Biochemist: What are the two sequences?

Structural biologist: The target is the bacterial small ribosomal subunit protein uS8: MMMTDPIADMLTRIRNAVLAGRRSVEIPASKLKKALAEILQKEGFVEQIELTDAKPAMLMLTLTYRGKQPAIHHIARESKPGHRQYRPADELTSVLNGYGISIISTSQGLMTNKEARKRGIGGEVICSVY

The starting binder is a nanobody, numbered sequentially along its chain: QVQLQESGGGLVQAGGSLRLSCAASGTISKAIFIGWYRQAPGKERELVAGILPGGVTIYADSVKGRFTISRDNAKNTVYLQMNSLKPEDTAVYYCAVFFPSKESGYRPKDYWGQGTQVTVSS

Structure prediction before any mutation:
């Protein structure tokens, strides 16, 4: 079975939208991608998330900007098919030593590195954002 | 490689002011994040203030309204103006600059100064 990396696709679409100066991006919808987008929204990187009525369904993300500057300056896949990156709670560190987030897949769902450390649970480091 | 040198620390009375400087041995114009951090005895190092791309400044809640971060790219220097100092601001202050990295793992390449002591007496 050959698995595509739908998270890598989502992150690439976001990165391309930011590089092009676009204020929104459409991503094929899924529960995992919606959960990831919701973390980005809570952390201030995404302003709005809309599920379209299109076939197939799409997530429309409105990207946060501070004037001309996007809130997302960097977004990158960390754990990849064939090279998963699992970390215990005490190894979940800040990306810029106190700025930015890592998004962690845990037994309790997706969450930020700070929340995972607070709960004392480790997980797979999915991506970094700052 | 970039080397960073902090200066301007010292002993000051509560309510006083200090200005920290961080001189870089090379250009910092390409940095993706520039920050001042501090570490008090027995505590973890914490971000105090930072400059994001586009010149957006950020501050820890404990210093908002009292501290101002700035940079002078022509002089390759970063500043932290500290006003209305409190004993709780006592710490070693570090400057750090972060650059894009080509290495896997997305981690920026970071450079740190050796730190300067700030002591605020009551």
């Amino acid at each position: 079975m050959m698995m595509t990396d739908p998270i890598a696709d989502m992150l690439t679409r976001i990165r391309n939208a930011v590089l092009a100066g676009r204020r929104s991006v459409e991503i094929p919808a899924s529960k995992l991608k919606k959960a990831l987008a919701e973390i980005l929204q809570k952390e201030g990187f995404v302003e709005q998330i809309e599920l379209t009525d299109a076939k197939p369904a799409m997530l429309m993300l409105t990207l946060t900007y501070r004037g001309k500057q996007p809130a997302i300056h960097h977004i990158a896949r960390e754990s990849k098919p064939g090279h998963r990156q699992y970390r215990p709670a005490d190894e979940l560190t800040s990306v810029l030593n106190g700025y930015g987030i890592s998004i962690i897949s845990t037994s309790q769902g997706l969450m930020t590195n700070k929340e995972a450390r607070k709960r004392g649970i480790g997980g797979e480091v999915i991506c970094s954002v700052y | 490689q970039v080397q960073l040198q902090e200066s301007g620390g010292g002993l000051v009375q509560a309510g006083g002011s200090l200005r920290l400087s961080c001189a870089a041995s090379g250009t910092i114009s390409k940095a993706i994040f520039i920050g001042w951090y501090r570490q008090a005895p027995g505590k973890e190092r914490e971000l105090v203030a930072g400059i994001l791309p586009g010149g957006v400044t950020i501050y820890a809640d404990s210093v908002k309204g009292r501290f101002t971060i700035s940079r002078d790219n022509a002089k390759n220097t970063v500043y932290l103006q500290m006003n209305s100092l409190k004993p709780e601001d006592t710490a070693v202050y570090y400057c750090a600059v972060f650059f894009p990295s080509k290495e896997s793992g997305y981690r920026p390449k970071d450079y740190w100064g050796q730190g300067t002591q700030v002591t605020v007496s009551s």

Biochemist: Where do they meet?

Structural biologist: On strands and loops of the target around Leu96, Tyr99 and Tyr130, with polar residues such as His73, Glu78 and Asn97 nearby. All three nanobody CDR loops and some framework take part. The structures and every gain or loss in binding are computed, with no measurement to confirm them.

Biochemist: The first step edits the nanobody with Phe33→Gly, Leu52→Thr, Gly54→Pro and Pro108→Ile. What happens?

Structural biologist: It is predicted to bind far worse. Phe33 in CDR1 lay against target Leu96 and Tyr99, Leu52 in CDR2 against Tyr99, and Pro108 in CDR3 against Leu96 and Tyr130. The variant has no reliable pose, but glycine and threonine plausibly leave that hydrophobic surface poorly covered.

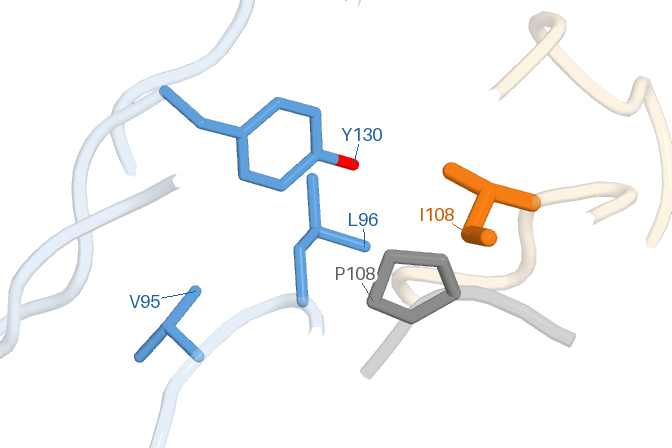
Pro108→Ile beside target Val95, Leu96 and Tyr130, with the old side chain gray, the new one orange and the target blue. Dashes in these pictures mark polar contacts in a single prediction; only those that persist from model to model count as bonds in the text.

Biochemist: What about Pro53→Leu, Val56→Ile, Tyr106→Thr and Pro108→Leu?

Structural biologist: That is far inferior by the score. Pro53 rested on target His73, Val56 grazed Arg66, and Tyr106 leaned on Glu78. Threonine offers less surface than tyrosine, though with no dependable model of the complex the cause stays open.

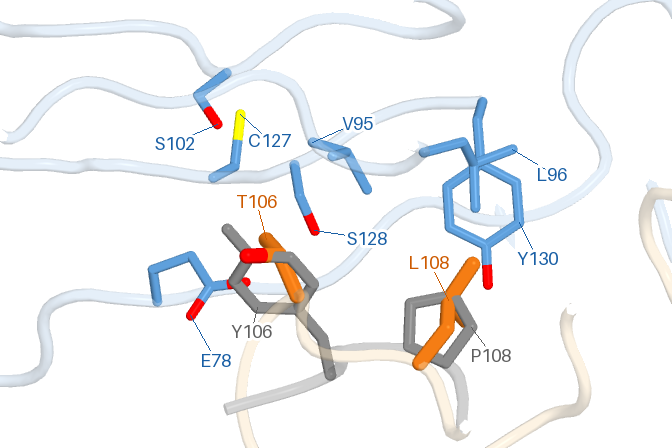
Tyr106→Thr and Pro108→Leu overlaid on the earlier pose, near target Glu78, Leu96 and Tyr130.

Biochemist: And Ile58→Asp, Phe98→Ser and Gly105→Arg?

Structural biologist: This is expected to be a much weaker binder, and its placement is uncertain. Ile58 covered target Tyr99, and Phe98 covered Leu96. Polar replacements probably suit those greasy partners badly. The starting nanobody remains the best design so far.

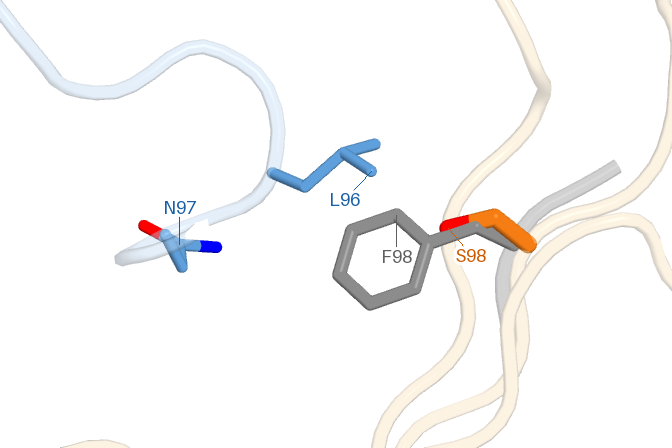
Phe98→Ser overlaid on the earlier pose, near target Leu96 and Asn97.

Biochemist: How do Ile32→Val, Leu52→Phe, Gly105→Ser and Pro108→Phe fare?

Structural biologist: They are superior by the score, and all carry forward. Phe52 reaches target His73 and Tyr130 as well as Tyr99, while Phe108 keeps proline's partners, Leu96 and Tyr130. Where glycine only brushed target Glu78, Ser105 hydrogen-bonds to it and to His74. Broader rings and a new hydroxyl may together outweigh what is lost: position 32 lets go of target Tyr130, and Phe33 of Tyr99.

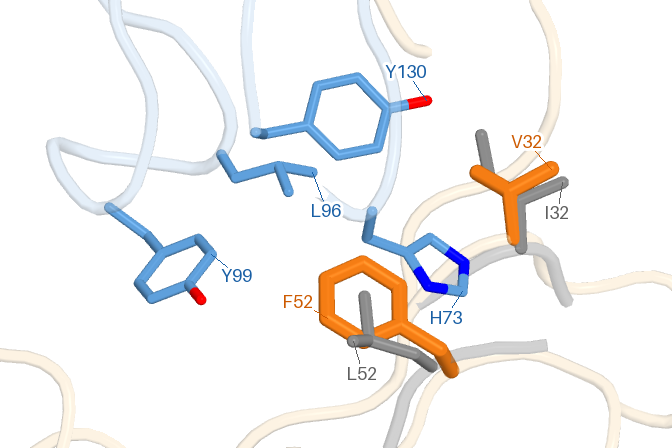
Leu52→Phe and Ile32→Val near target His73, Tyr99 and Tyr130, with the old binder overlaid on the new pose.

Biochemist: From there, what do Phe52→Tyr, Val56→Ser, Tyr106→Ala and Arg107→Thr do?

Structural biologist: The variant is predicted to bind worse. Tyr106 spanned target Glu78, Val95, Val125 and Ser128, whereas alanine holds only Glu78. Thr107 lacks arginine's hydrogen bond to the target's Glu91 backbone. These losses may outweigh the new hydrogen bond from Tyr52 to target Tyr99.

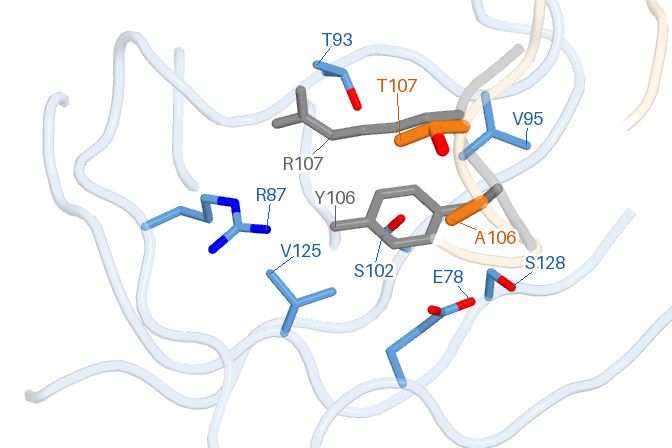
Tyr106→Ala and Arg107→Thr near target Glu78, Thr93, Val95 and Val125.

Biochemist: What comes of Phe98→Leu, Ser105→Glu and Arg107→Gly?

Structural biologist: It is expected to be a far weaker binder, with no trustworthy pose. Glu105 would put a negative charge beside target Glu78, where serine made a hydrogen bond. Repulsion is plausible, but so is the cost of removing the ring over target Leu96 or the arginine's backbone bond.

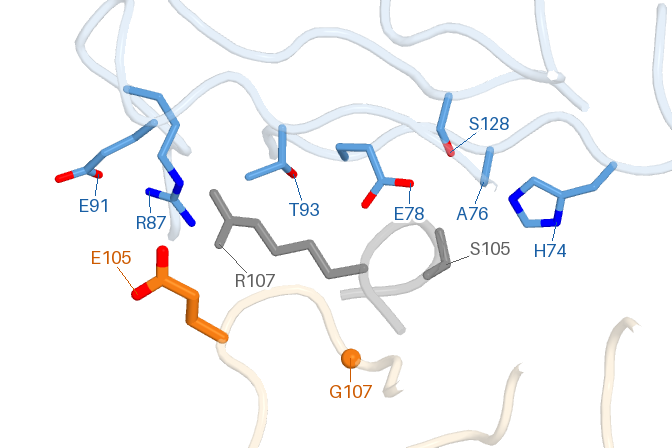
Ser105→Glu and Arg107→Gly overlaid on the earlier pose, near target His74, Glu78 and Glu91.

Biochemist: And Phe33→Leu, Val56→Tyr and Ser104→Gln?

Structural biologist: The score is essentially level, so they are not kept. Leu33 still meets target Leu96, Tyr56 adds His73 to its Gln69 contact, and Gln104 hydrogen-bonds to Gln85. Meanwhile Tyr106 loses target Val95 and Arg107 its backbone bond, so gains and losses may cancel.

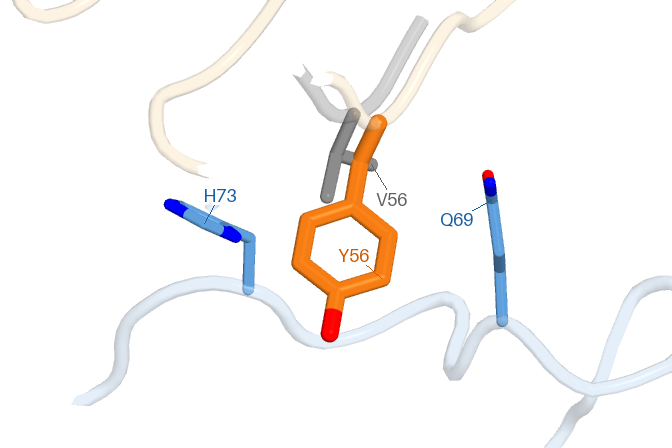
Val56→Tyr beside target Gln69 and His73.

Biochemist: What about Val56→Pro, Ser105→Gly, Tyr106→Leu and Phe108→Met?

Structural biologist: It is predicted to bind about equally well, and the best design so far stands. Met108 preserves the contacts with target Leu96 and Tyr130, and Leu106 retains Glu78 and Val125, suggesting that other sizeable hydrophobic residues can serve. Gly105 gives up serine's hydrogen bonds, so those appear dispensable in this combination.

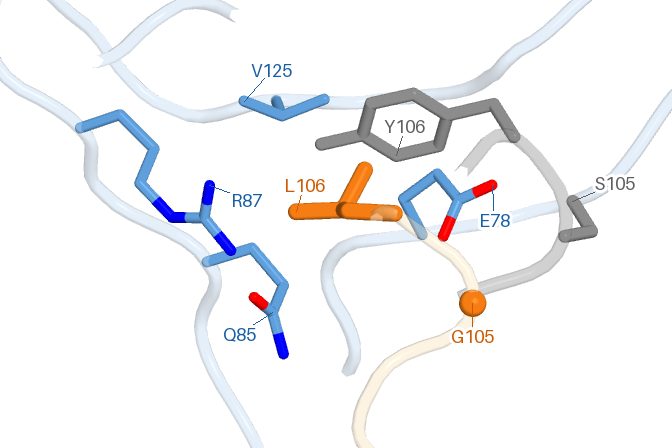
Tyr106→Leu and Ser105→Gly near target Glu78, Gln85 and Val125, with the old binder overlaid on the new pose.

Biochemist: What follows from Phe33→Leu, Pro53→Ser and Ser104→Pro?

Structural biologist: This is expected to be a stronger binder, and it becomes the best design so far. The edited positions hardly explain why: 33 still touches target Leu96, 53 has no lasting contact, and 104 still skims Glu78. Elsewhere, Val32 settles onto target Tyr130 and framework Glu44 forms a salt bridge with target Lys114. Arg107 leaves the like-charged target Arg87, although it and Ser105 lose hydrogen bonds. Proline may stiffen CDR3, but that is conjecture.

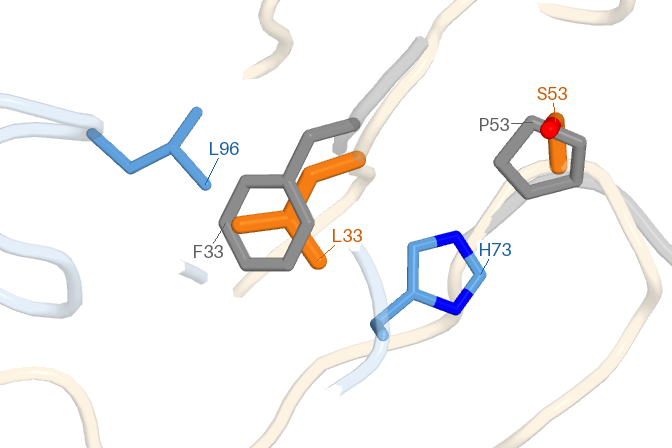
Phe33→Leu and Pro53→Ser near target His73 and Leu96.

Biochemist: How about Val32→Ile, Ile58→Met, Tyr106→Leu and Phe108→Ile?

Structural biologist: It is far inferior by the score, with no convincing pose. The old residues covered target Tyr130, Tyr99, Val125 and Leu96. Every replacement is hydrophobic, so shape probably matters too. Leu106 was tolerated earlier, which points tentatively to the other edits or their combination.

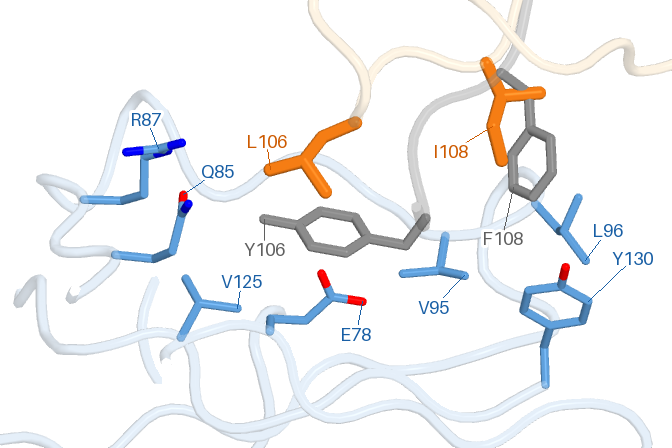
Tyr106→Leu and Phe108→Ile overlaid on the earlier pose, near target Leu96, Val125 and Tyr130.

Biochemist: And Phe52→Ser, Phe98→Ile, Tyr106→Arg and Arg107→Lys?

Structural biologist: Far worse binding is predicted, and the complex cannot be modelled with confidence. The edits strip aromatic rings from the target's His73, Tyr99 and Tyr130 cluster, from Leu96 and from Val125. Arg106 would also bring a positive charge near target valines and Arg87, which seems unfavorable.

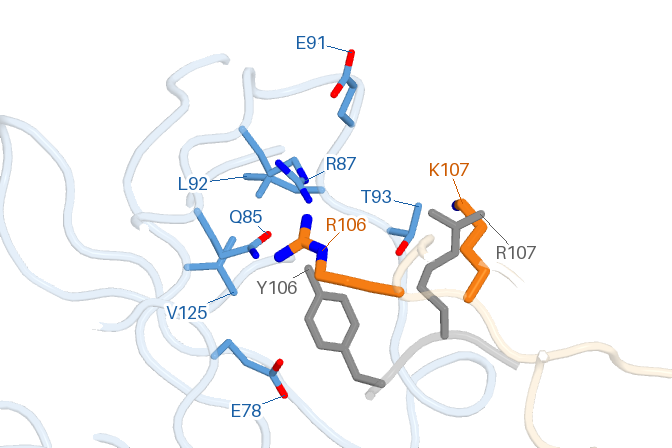
Tyr106→Arg and Arg107→Lys overlaid on the earlier pose, near target Glu78, Arg87 and Val125.

Biochemist: What do Lys30→Ser, Ile34→Val and Gly54→Ser do?

Structural biologist: The score is practically unchanged, and they are left behind. None of these CDR1 and CDR2 positions holds a contact with the target before or after, which fits that result.

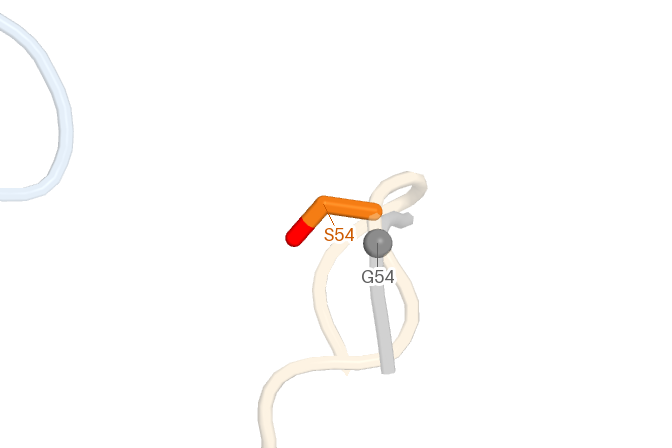
Gly54→Ser, with no target residue close enough to be drawn.

Biochemist: What about Ile34→Val, Val56→Thr, Phe99→Tyr and Glu103→Gly?

Structural biologist: The nanobody is predicted to bind better, and all are kept. Only position 56 steadily touches the target, at Gln69 as before, where a polar threonine is a reasonable neighbor. Ser105 regains its hydrogen bond to target His74, but Phe52 loses target Tyr99 and Arg107 returns near Arg87. The contacts give no clear explanation.

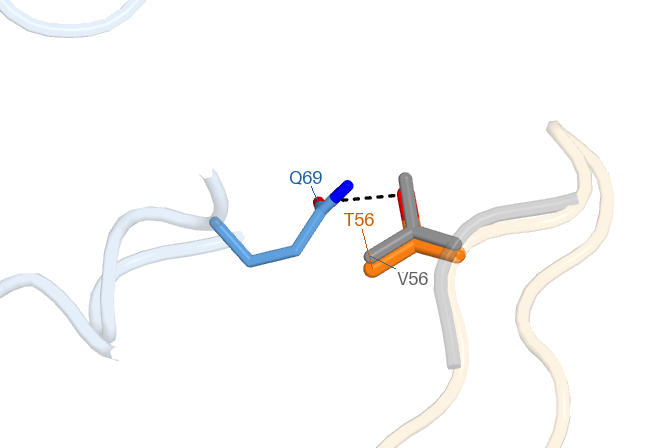
Val56→Thr beside target Gln69.

Biochemist: And Thr56→Val, Phe108→Pro and Asp110→Glu?

Structural biologist: That is expected to be a much weaker binder. Pro108 retains target Leu96 but loses Tyr130. Leu33 also slips off target Leu96, and the Glu44 salt bridge and Ser105's bond to His74 disappear. Position 56 keeps its contact and 110 has none, so losing the ring at 108 is the likeliest cause, though it is not isolated.

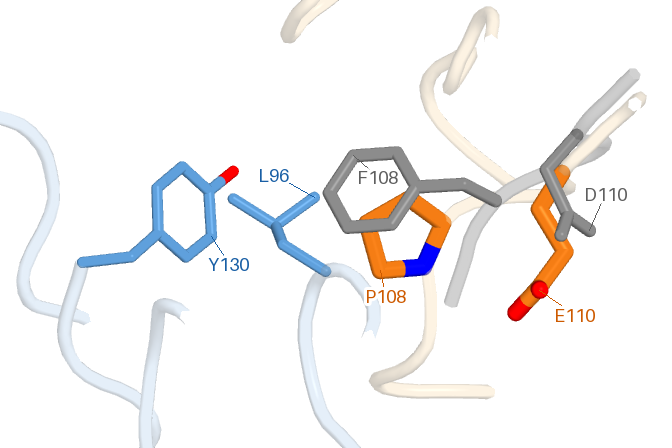
Phe108→Pro and Asp110→Glu, with target Leu96 and Tyr130.

Biochemist: What happens with Val32→Ile, Phe52→Val, Ile58→Pro and Phe108→Tyr?

Structural biologist: It is far inferior by the score, and no pose is credible. Val32, Phe52 and Phe108 all converged on target Tyr130, while Ile58 lay on Tyr99. Valine shortens the reach at 52, proline may distort the backbone at 58, and Tyr108 could bury a hydroxyl near target Leu96.

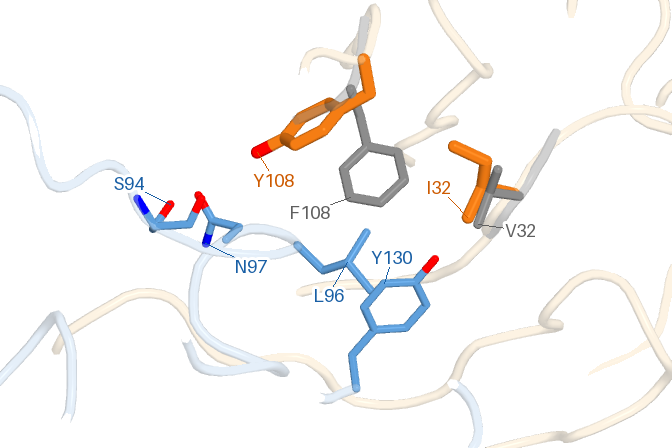
Phe108→Tyr and Val32→Ile overlaid on the earlier pose, near target Leu96 and Tyr130.

Biochemist: Which design is best overall?

Structural biologist: The one from the thirteenth step, which includes the edits of the fourth and ninth. It is predicted to bind far better than the start, with moderate confidence in its interface: QVQLQESGGGLVQAGGSLRLSCAASGTISKAVLVGWYRQAPGKERELVAGIFSGGTTIYADSVKGRFTISRDNAKNTVYLQMNSLKPEDTAVYYCAVFYPSKGPSYRFKDYWGQGTQVTVSS

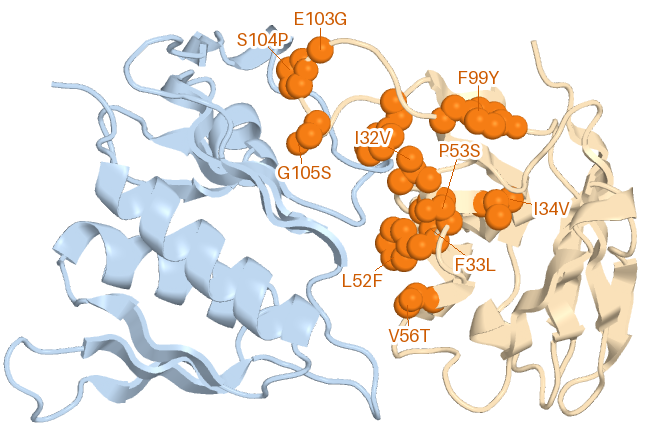
The final complex, with the target pale blue, the binder pale orange and side chains that differ from the start as orange spheres.

Biochemist: So what does this target want?

Structural biologist: The predictions favor close hydrophobic cover for target Leu96, Tyr130 and Tyr99. The nanobody supplies Leu33, Phe98 and Phe108 on Leu96, Val32, Phe52 and Phe108 on Tyr130, and Leu47 and Ile58 on Tyr99. Position 106 suits a large side chain, such as tyrosine or leucine, over target Val125.

Around that core, they favor a small residue at 105, where serine bonds to target His74, Glu78 and Ser128. In the framework, Tyr37, Arg45 and Trp112 engage target Asn97, while Glu44 and Asp61 pair with target Lys114 and Arg66. Position 56 accepts varied side chains.

They disfavor replacing Phe98 or Ile58, putting small residues at 52 or 106, and adding charge at 105. Position 108 is selective: methionine is tolerated, but variants bringing in isoleucine, leucine, tyrosine or proline fare badly. Because the edits come in groups, each single-position preference remains an inference.